Q: Which surface of the target does this binder cover? The target is an Asp23/Gls24 family envelope stress response protein from Corynebacterium, and its partner is a 65-residue minibinder.

Target sequence: MTDYLEPSLATHIQDAVCSCDGVAHLHSGQFGEIALLYPGLRVPGLRLVAERLEVHVVVKLTAGDLHQLATTIRHAVSELVDLPIDVTIGDVTI

Starting binder: QSEKEKLIKKLKLFLKHEREARKLPAKDGKFTLALKGEPPLTFPKESVDRAIKEGEEALKEVLAQ

A: It covers the target's strand around V87 to V92, the loop from L61 to D65, and the helix bearing L66, H67, A70 and R74. The binder's second strand pairs with that target strand, its first helix lies along the loop, and its second helix meets target G90 to V92. All structures and outcomes here come from computation rather than experiment. Each variant is compared with the reference, the best design so far.

Q: Is the effect of L41Q+E46S on affinity positive, negative, or null?

A: Strongly negative, by prediction. Binder L41, on the second strand, sits against target L66, A70, V87 and I89, while E46, on the second helix, touches target Q30. The variant cannot be placed reliably. A polar amide probably suits that hydrophobic patch poorly, but the two replacements are not separated.

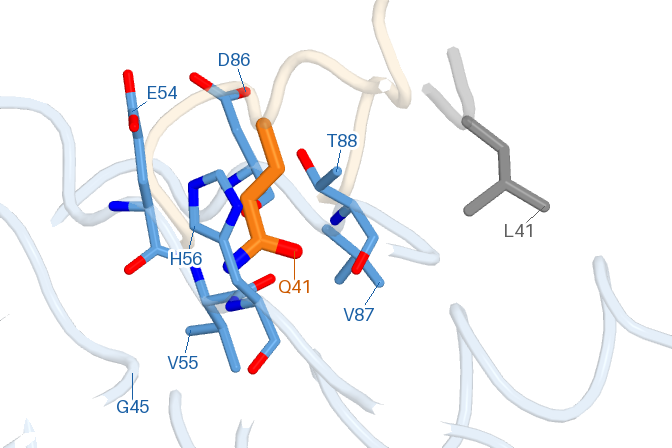
L41Q overlaid on the reference pose, with the old side chain gray, the new one orange, and target residues including D86, V87 and T88 blue. These views use one predicted model apiece and draw its polar contacts as dashes; only those that persist from model to model count as bonds in the text.

Q: What is the impact of L35S+P39K on binding strength?

A: Predicted binding strength falls sharply. Both are binder loop residues, L35 resting on target H67 and P39 on target R74, and no dependable complex emerges once they change. Lysine may loosen the loop and bring like charges together, though losing the leucine could also matter.

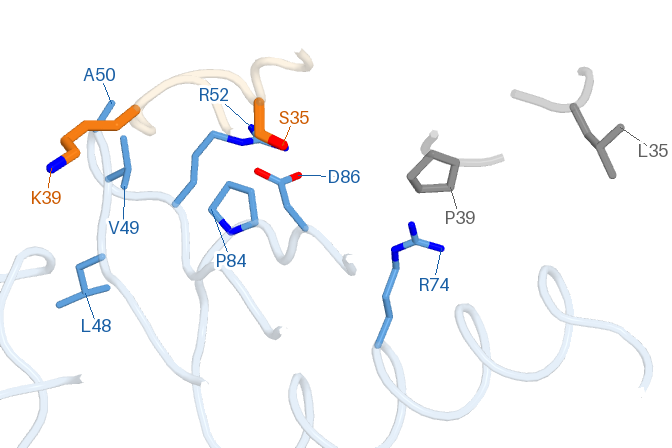
L35S+P39K overlaid on the reference pose, with target R52, R74 and D86.

Q: Is H17S+L41Y a stronger or weaker binder than the reference?

A: Weaker, as modelled. On the binder's first helix, S17 keeps histidine's hydrogen bond to the target L66 backbone and adds one to D65, but leaves H67. Binder Y41 retains leucine's neighbors and hydrogen-bonds to target H67, while binder T42 loses touch with target T88. The added bonds bring no net gain, and neither replacement can be blamed alone.

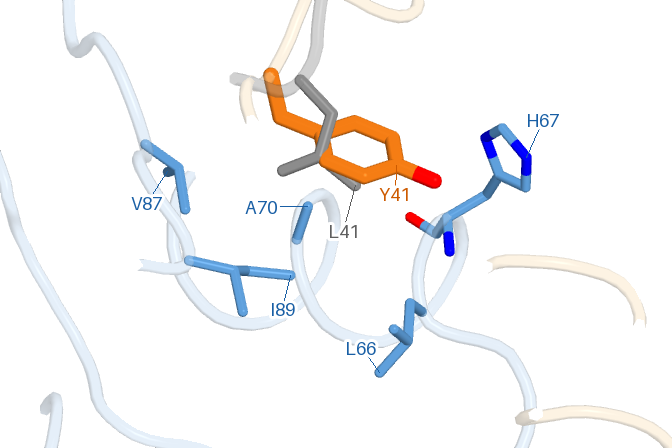
L41Y among target L66, H67, A70, V87 and I89.

Q: K10S+L41I: keep or toss, binding-wise?

A: Toss; binding is expected to worsen greatly. Binder K10, on the first helix, lies against target T62 and G64, and the variant's placement is too uncertain to give new contacts. Serine may be too short to reach that loop, or isoleucine's branching may fit the hydrophobic patch badly.

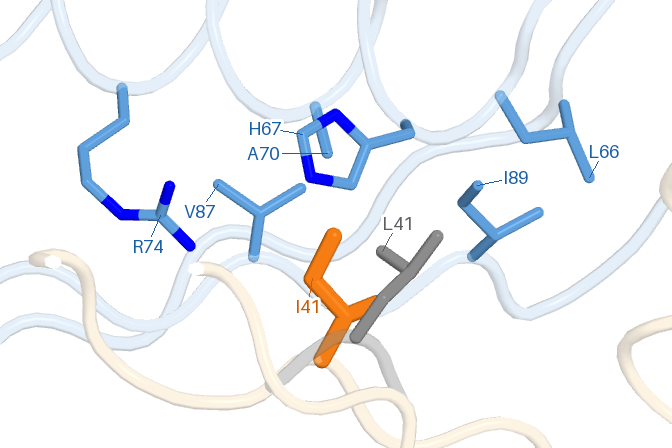
L41I beside target L66, A70, V87 and I89.

Q: Does K10R have a positive, negative, or null effect on affinity?

A: A large negative one is predicted. Arginine preserves the charge, yet no trustworthy pose remains. Its broad guanidinium group may not fit where lysine meets target T62 and G64, although those contacts hardly explain so large a drop.

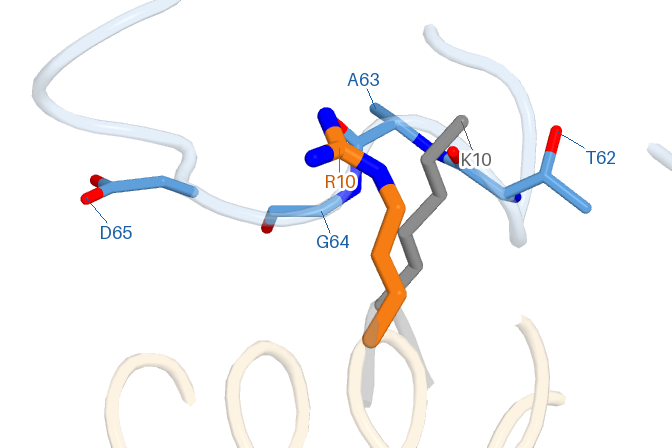
K10R superimposed on the reference pose near target T62, A63, G64 and D65.

Q: How does S47I affect binding strength?

A: Computed binding strength decreases. Binder S47, on the second helix, hydrogen-bonds to the backbone of target G90. Isoleucine touches G90 and D91 but has no hydroxyl, so it probably covers a polar spot without satisfying it.

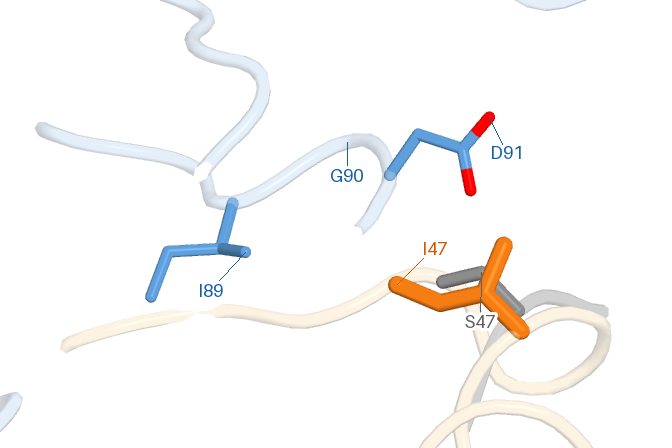
S47I next to target I89, G90 and D91.

Q: Does E18W bind more strongly or more weakly than the reference?

A: More weakly, in the prediction. Binder E18, on the first helix, touches target L66. Tryptophan also reaches target I89, but binder E54 loses its contact with target L61. The bulky ring may shift how the helices sit.

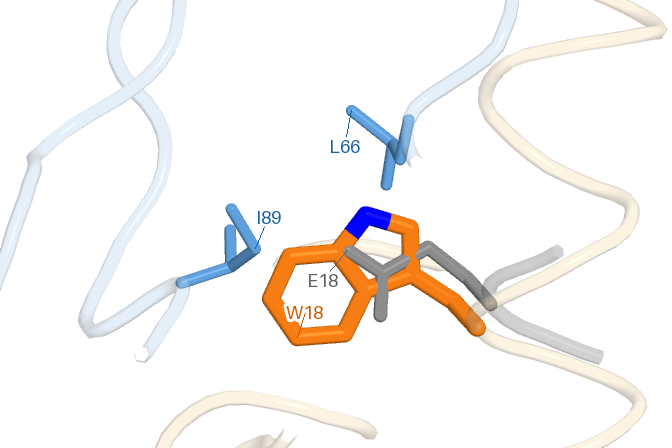
E18W with target L66 and I89.

Q: Keep or toss L13Q+L41F?

A: Toss; predicted binding is far worse. Binder L13, on the first helix, lies over target G64 and D65, and L41 fills the hydrophobic patch. The variant has no reliable docked arrangement. Phenylalanine could crowd the patch, but its effect is entangled with glutamine's.

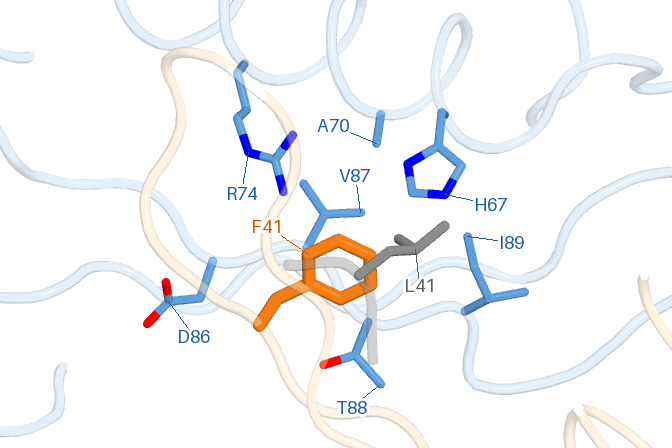
L41F overlaid on the reference pose, with target H67, A70, V87 and I89.

Q: Is L7P+L11H positive, negative, or null for affinity?

A: Very negative, as computed. These first-helix leucines contact target T62 and L61 respectively, and without them the binder's position becomes uncertain. Proline tends to break helices and histidine is a more polar partner for L61, so either could be responsible.

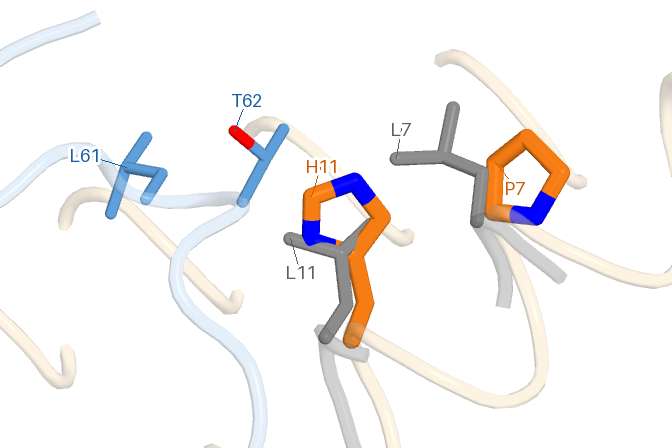
L7P+L11H superimposed on the reference pose beside target L61 and T62.

Q: What does F14D do to binding strength?

A: Modelled binding strength drops steeply. Binder F14, on the first helix, bridges target L61, L66 and V92, and its backbone hydrogen-bonds to that of target G64. Aspartate yields no credible pose, plausibly because it puts a small, charged group among hydrophobic side chains.

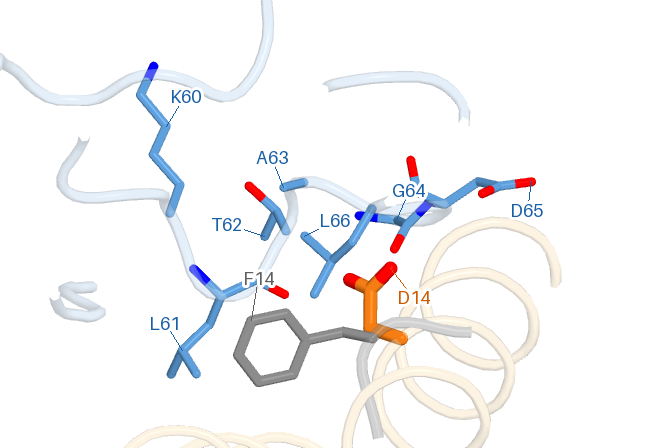
F14D overlaid on the reference pose along target K60 to L66.

Q: Is T42I a stronger or weaker binder than the reference?

A: Stronger, by prediction, and it becomes the reference. On the binder's second strand, both residues make backbone hydrogen bonds with target V87 and I89 and lean on T88, so the contacts alone do not explain the gain. Isoleucine keeps the branching that strands favor and may cover T88 better.

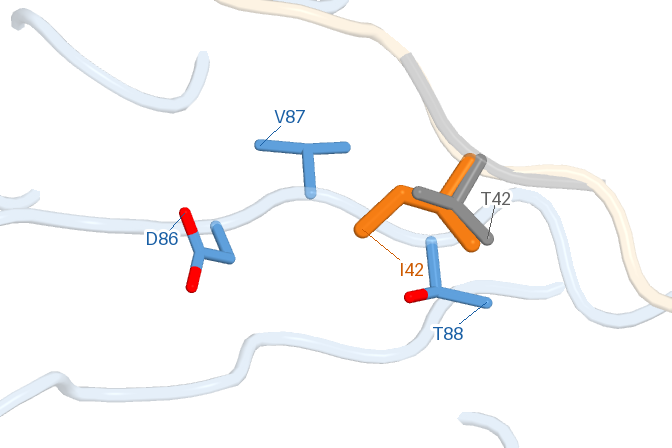
T42I against target D86, V87 and T88.

Q: F14L: keep or toss?

A: Toss; expected binding worsens greatly. The binder's aromatic ring spans target L61, L66 and V92, and with leucine the complex cannot be modelled reliably. Taken with F14D, this suggests that the site needs the ring's size and shape as well as its hydrophobicity.

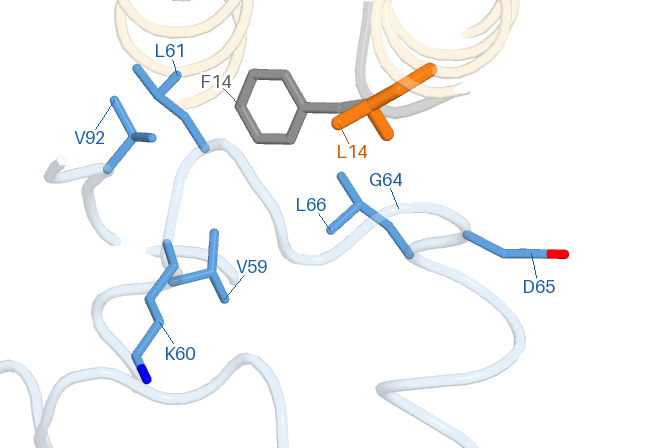
F14L superimposed on the reference pose among target L61, G64, L66 and V92.

Q: Is the effect of P39Y positive, negative, or null?

A: Negative for predicted affinity. Tyrosine keeps the binder loop's contact with target R74 and hydrogen-bonds to target R52, D86 and the I85 backbone. However, binder P40 loses its backbone bond to R74, and binder L41 parts from target V87. The new contacts may come at the cost of the strand's seating.

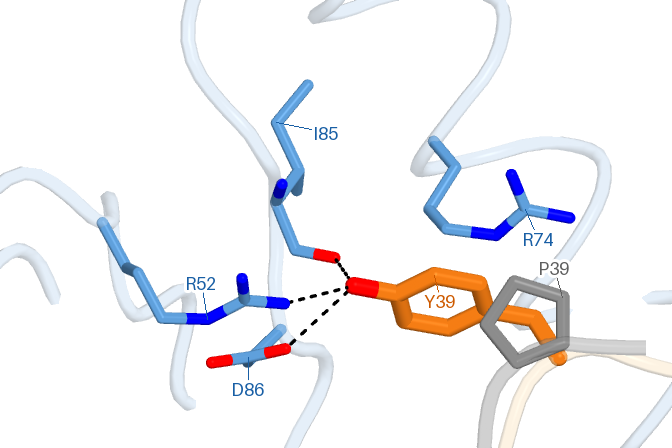
P39Y with target R52, R74, I85 and D86.

Q: What impact does L35Y+A51S have on binding strength?

A: Computed binding strength is about unchanged, so neither replacement is carried forward. Binder Y35 touches target H67 as leucine does, and S51, on the second helix, touches target V92 as alanine does. Both sites seem to accept these changes, unless opposing effects cancel.

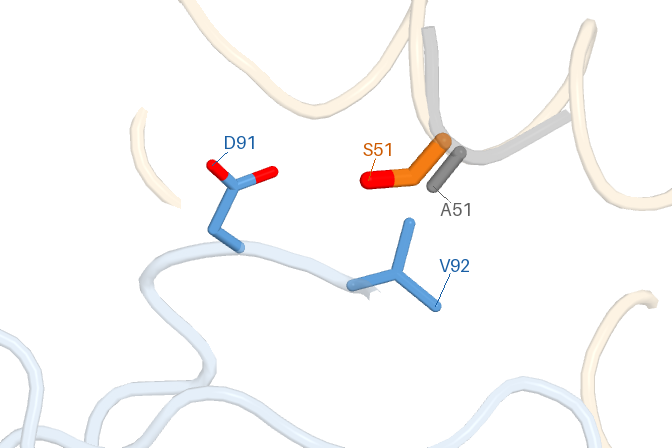
A51S beside target D91 and V92.

Q: Is P39K alone stronger or weaker than the reference?

A: Much weaker, as modelled. Proline's contact with target R74 gives way to an uncertain pose, so this replacement could account for the L35S+P39K result. Since tyrosine also loses ground, proline's rigidity probably matters, and lysine may add repulsion from R74.

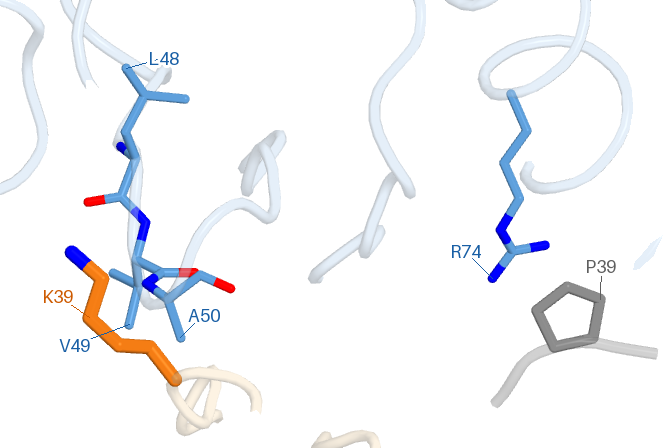
P39K overlaid on the reference pose near target L48, V49, A50 and R74.

Q: L13D+P44N: keep or toss, for binding?

A: Keep; predicted binding improves, and both join T42I in the reference. Binder D13 stays against target G64 and D65. On the second strand, P44 rests on target T88 and G90, whereas N44 leaves T88 and hydrogen-bonds to the backbones of I89 and G90. Asparagine has the backbone NH that proline lacks, which may extend the strand pairing, though neither replacement is isolated. Elsewhere, binder S47 gains contact with target D91, binder H17 loses its bond to target L66, and binder L33 leaves target H67.

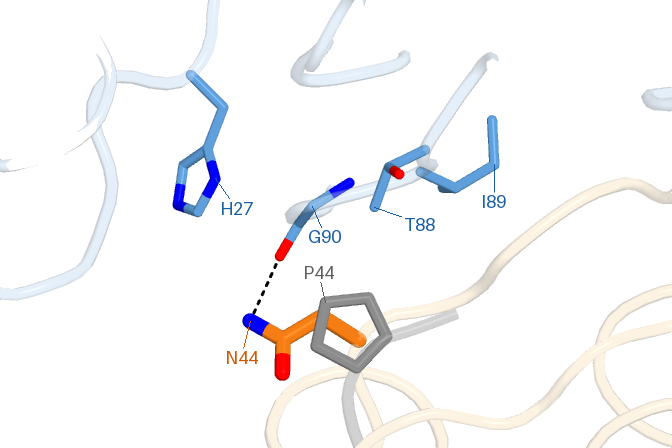
P44N with target H27, T88, I89 and G90.

Q: Is H17N positive, negative, or null for affinity?

A: Positive, in the prediction, so it enters the reference. Binder H17 touches target L66 and H67; asparagine leaves H67 but restores the hydrogen bond to the L66 backbone. Binder L33 and L41 now meet H67, and binder R50 bonds to the target V92 backbone, while binder S47 loses its bond to target G90. The gain may reflect this wider resettling.

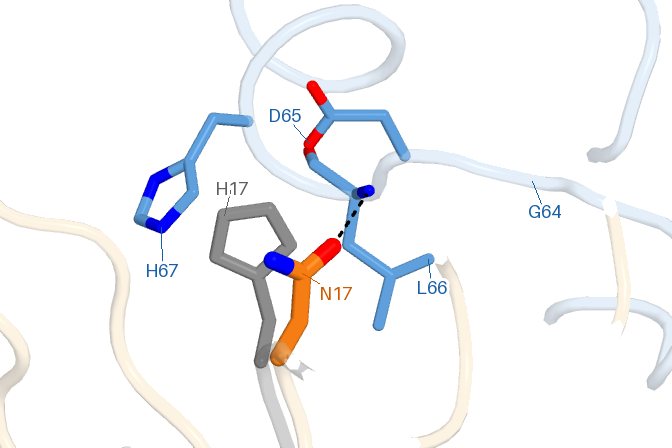
H17N beside target G64, D65, L66 and H67.

Q: How does L41P change binding strength?

A: Expected binding strength decreases drastically. Binder L41 nestles against target L66, H67, V87 and I89, and proline leaves no convincing complex. It probably both empties the patch and distorts the pairing strand.

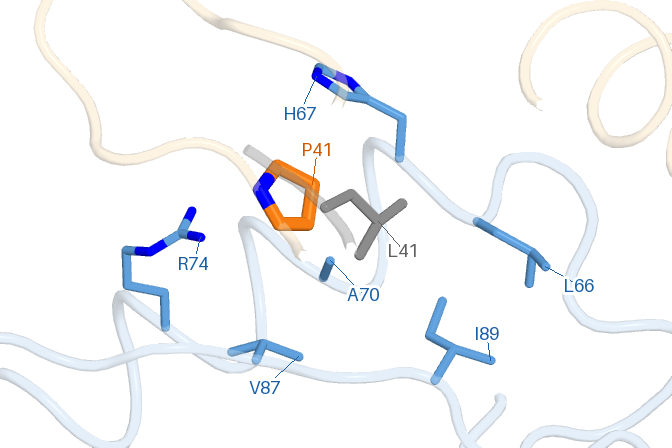
L41P among target L66, H67, V87 and I89.

Q: Is N17Y a stronger or weaker binder than the reference?

A: Neither; it is predicted to be about on par, and N17 stays. Tyrosine trades the bond to the target L66 backbone for one to D65 and lies against D65, L66 and H67. Binder E38 gains a bond to target T71, while binder L33 and L41 leave H67 and binder R50 loses its bond to target V92. These changes appear to balance.

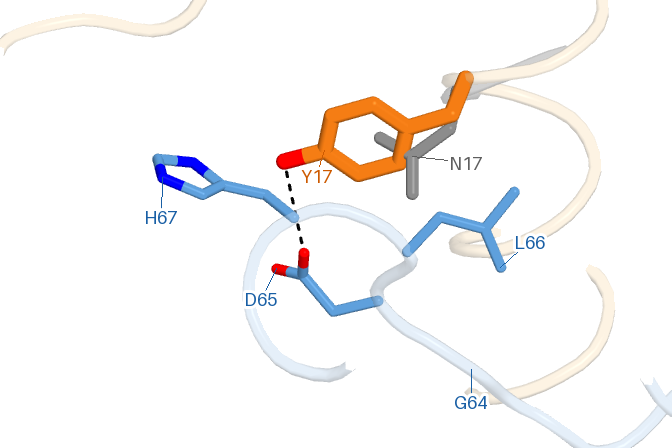
N17Y with target G64, D65, L66 and H67.

Q: Which design is best overall?

A: The one carrying L13D+H17N+T42I+N44 in place of P44, which is predicted to bind far better than the start and has a confidently modelled interface.

Final binder: QSEKEKLIKKLKDFLKNEREARKLPAKDGKFTLALKGEPPLIFNKESVDRAIKEGEEALKEVLAQ

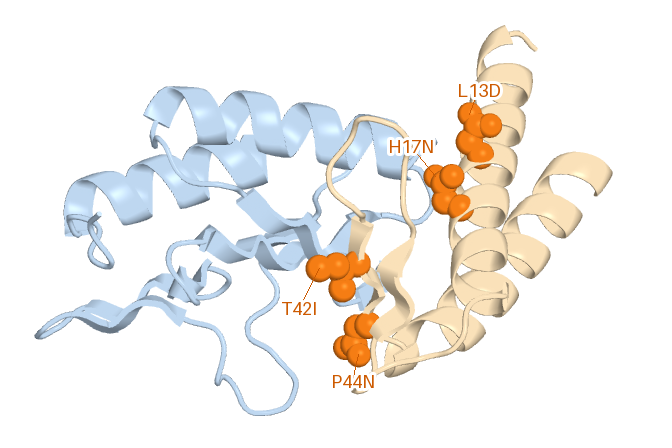
The whole final complex, with the target pale blue, the binder pale orange, and side chains that differ from the start as orange spheres.

Q: What does this target want from a binder?

A: The predictions favor a binder strand paired with target V87 to G90, with branched, hydrophobic isoleucine at 42 and backbone-bonding asparagine at 44, the latter seen only alongside D13. They also favor hydrophobic anchors around target L66: aromatic F14 and, on the strand, L41, although most replacements of L41 come paired with another change.

Around that core, they favor binder K10 by the target loop, rigid P39 by target R74, and small, polar S47. At binder position 17, asparagine or tyrosine serves about equally, and positions 35 and 51 appear to allow some variation.

They disfavor shrinking F14, putting proline at 41, placing lysine by target R74, and adding bulk through K10R, E18W or S47I. Extra contacts alone do not ensure better predicted binding, especially when existing ones are lost.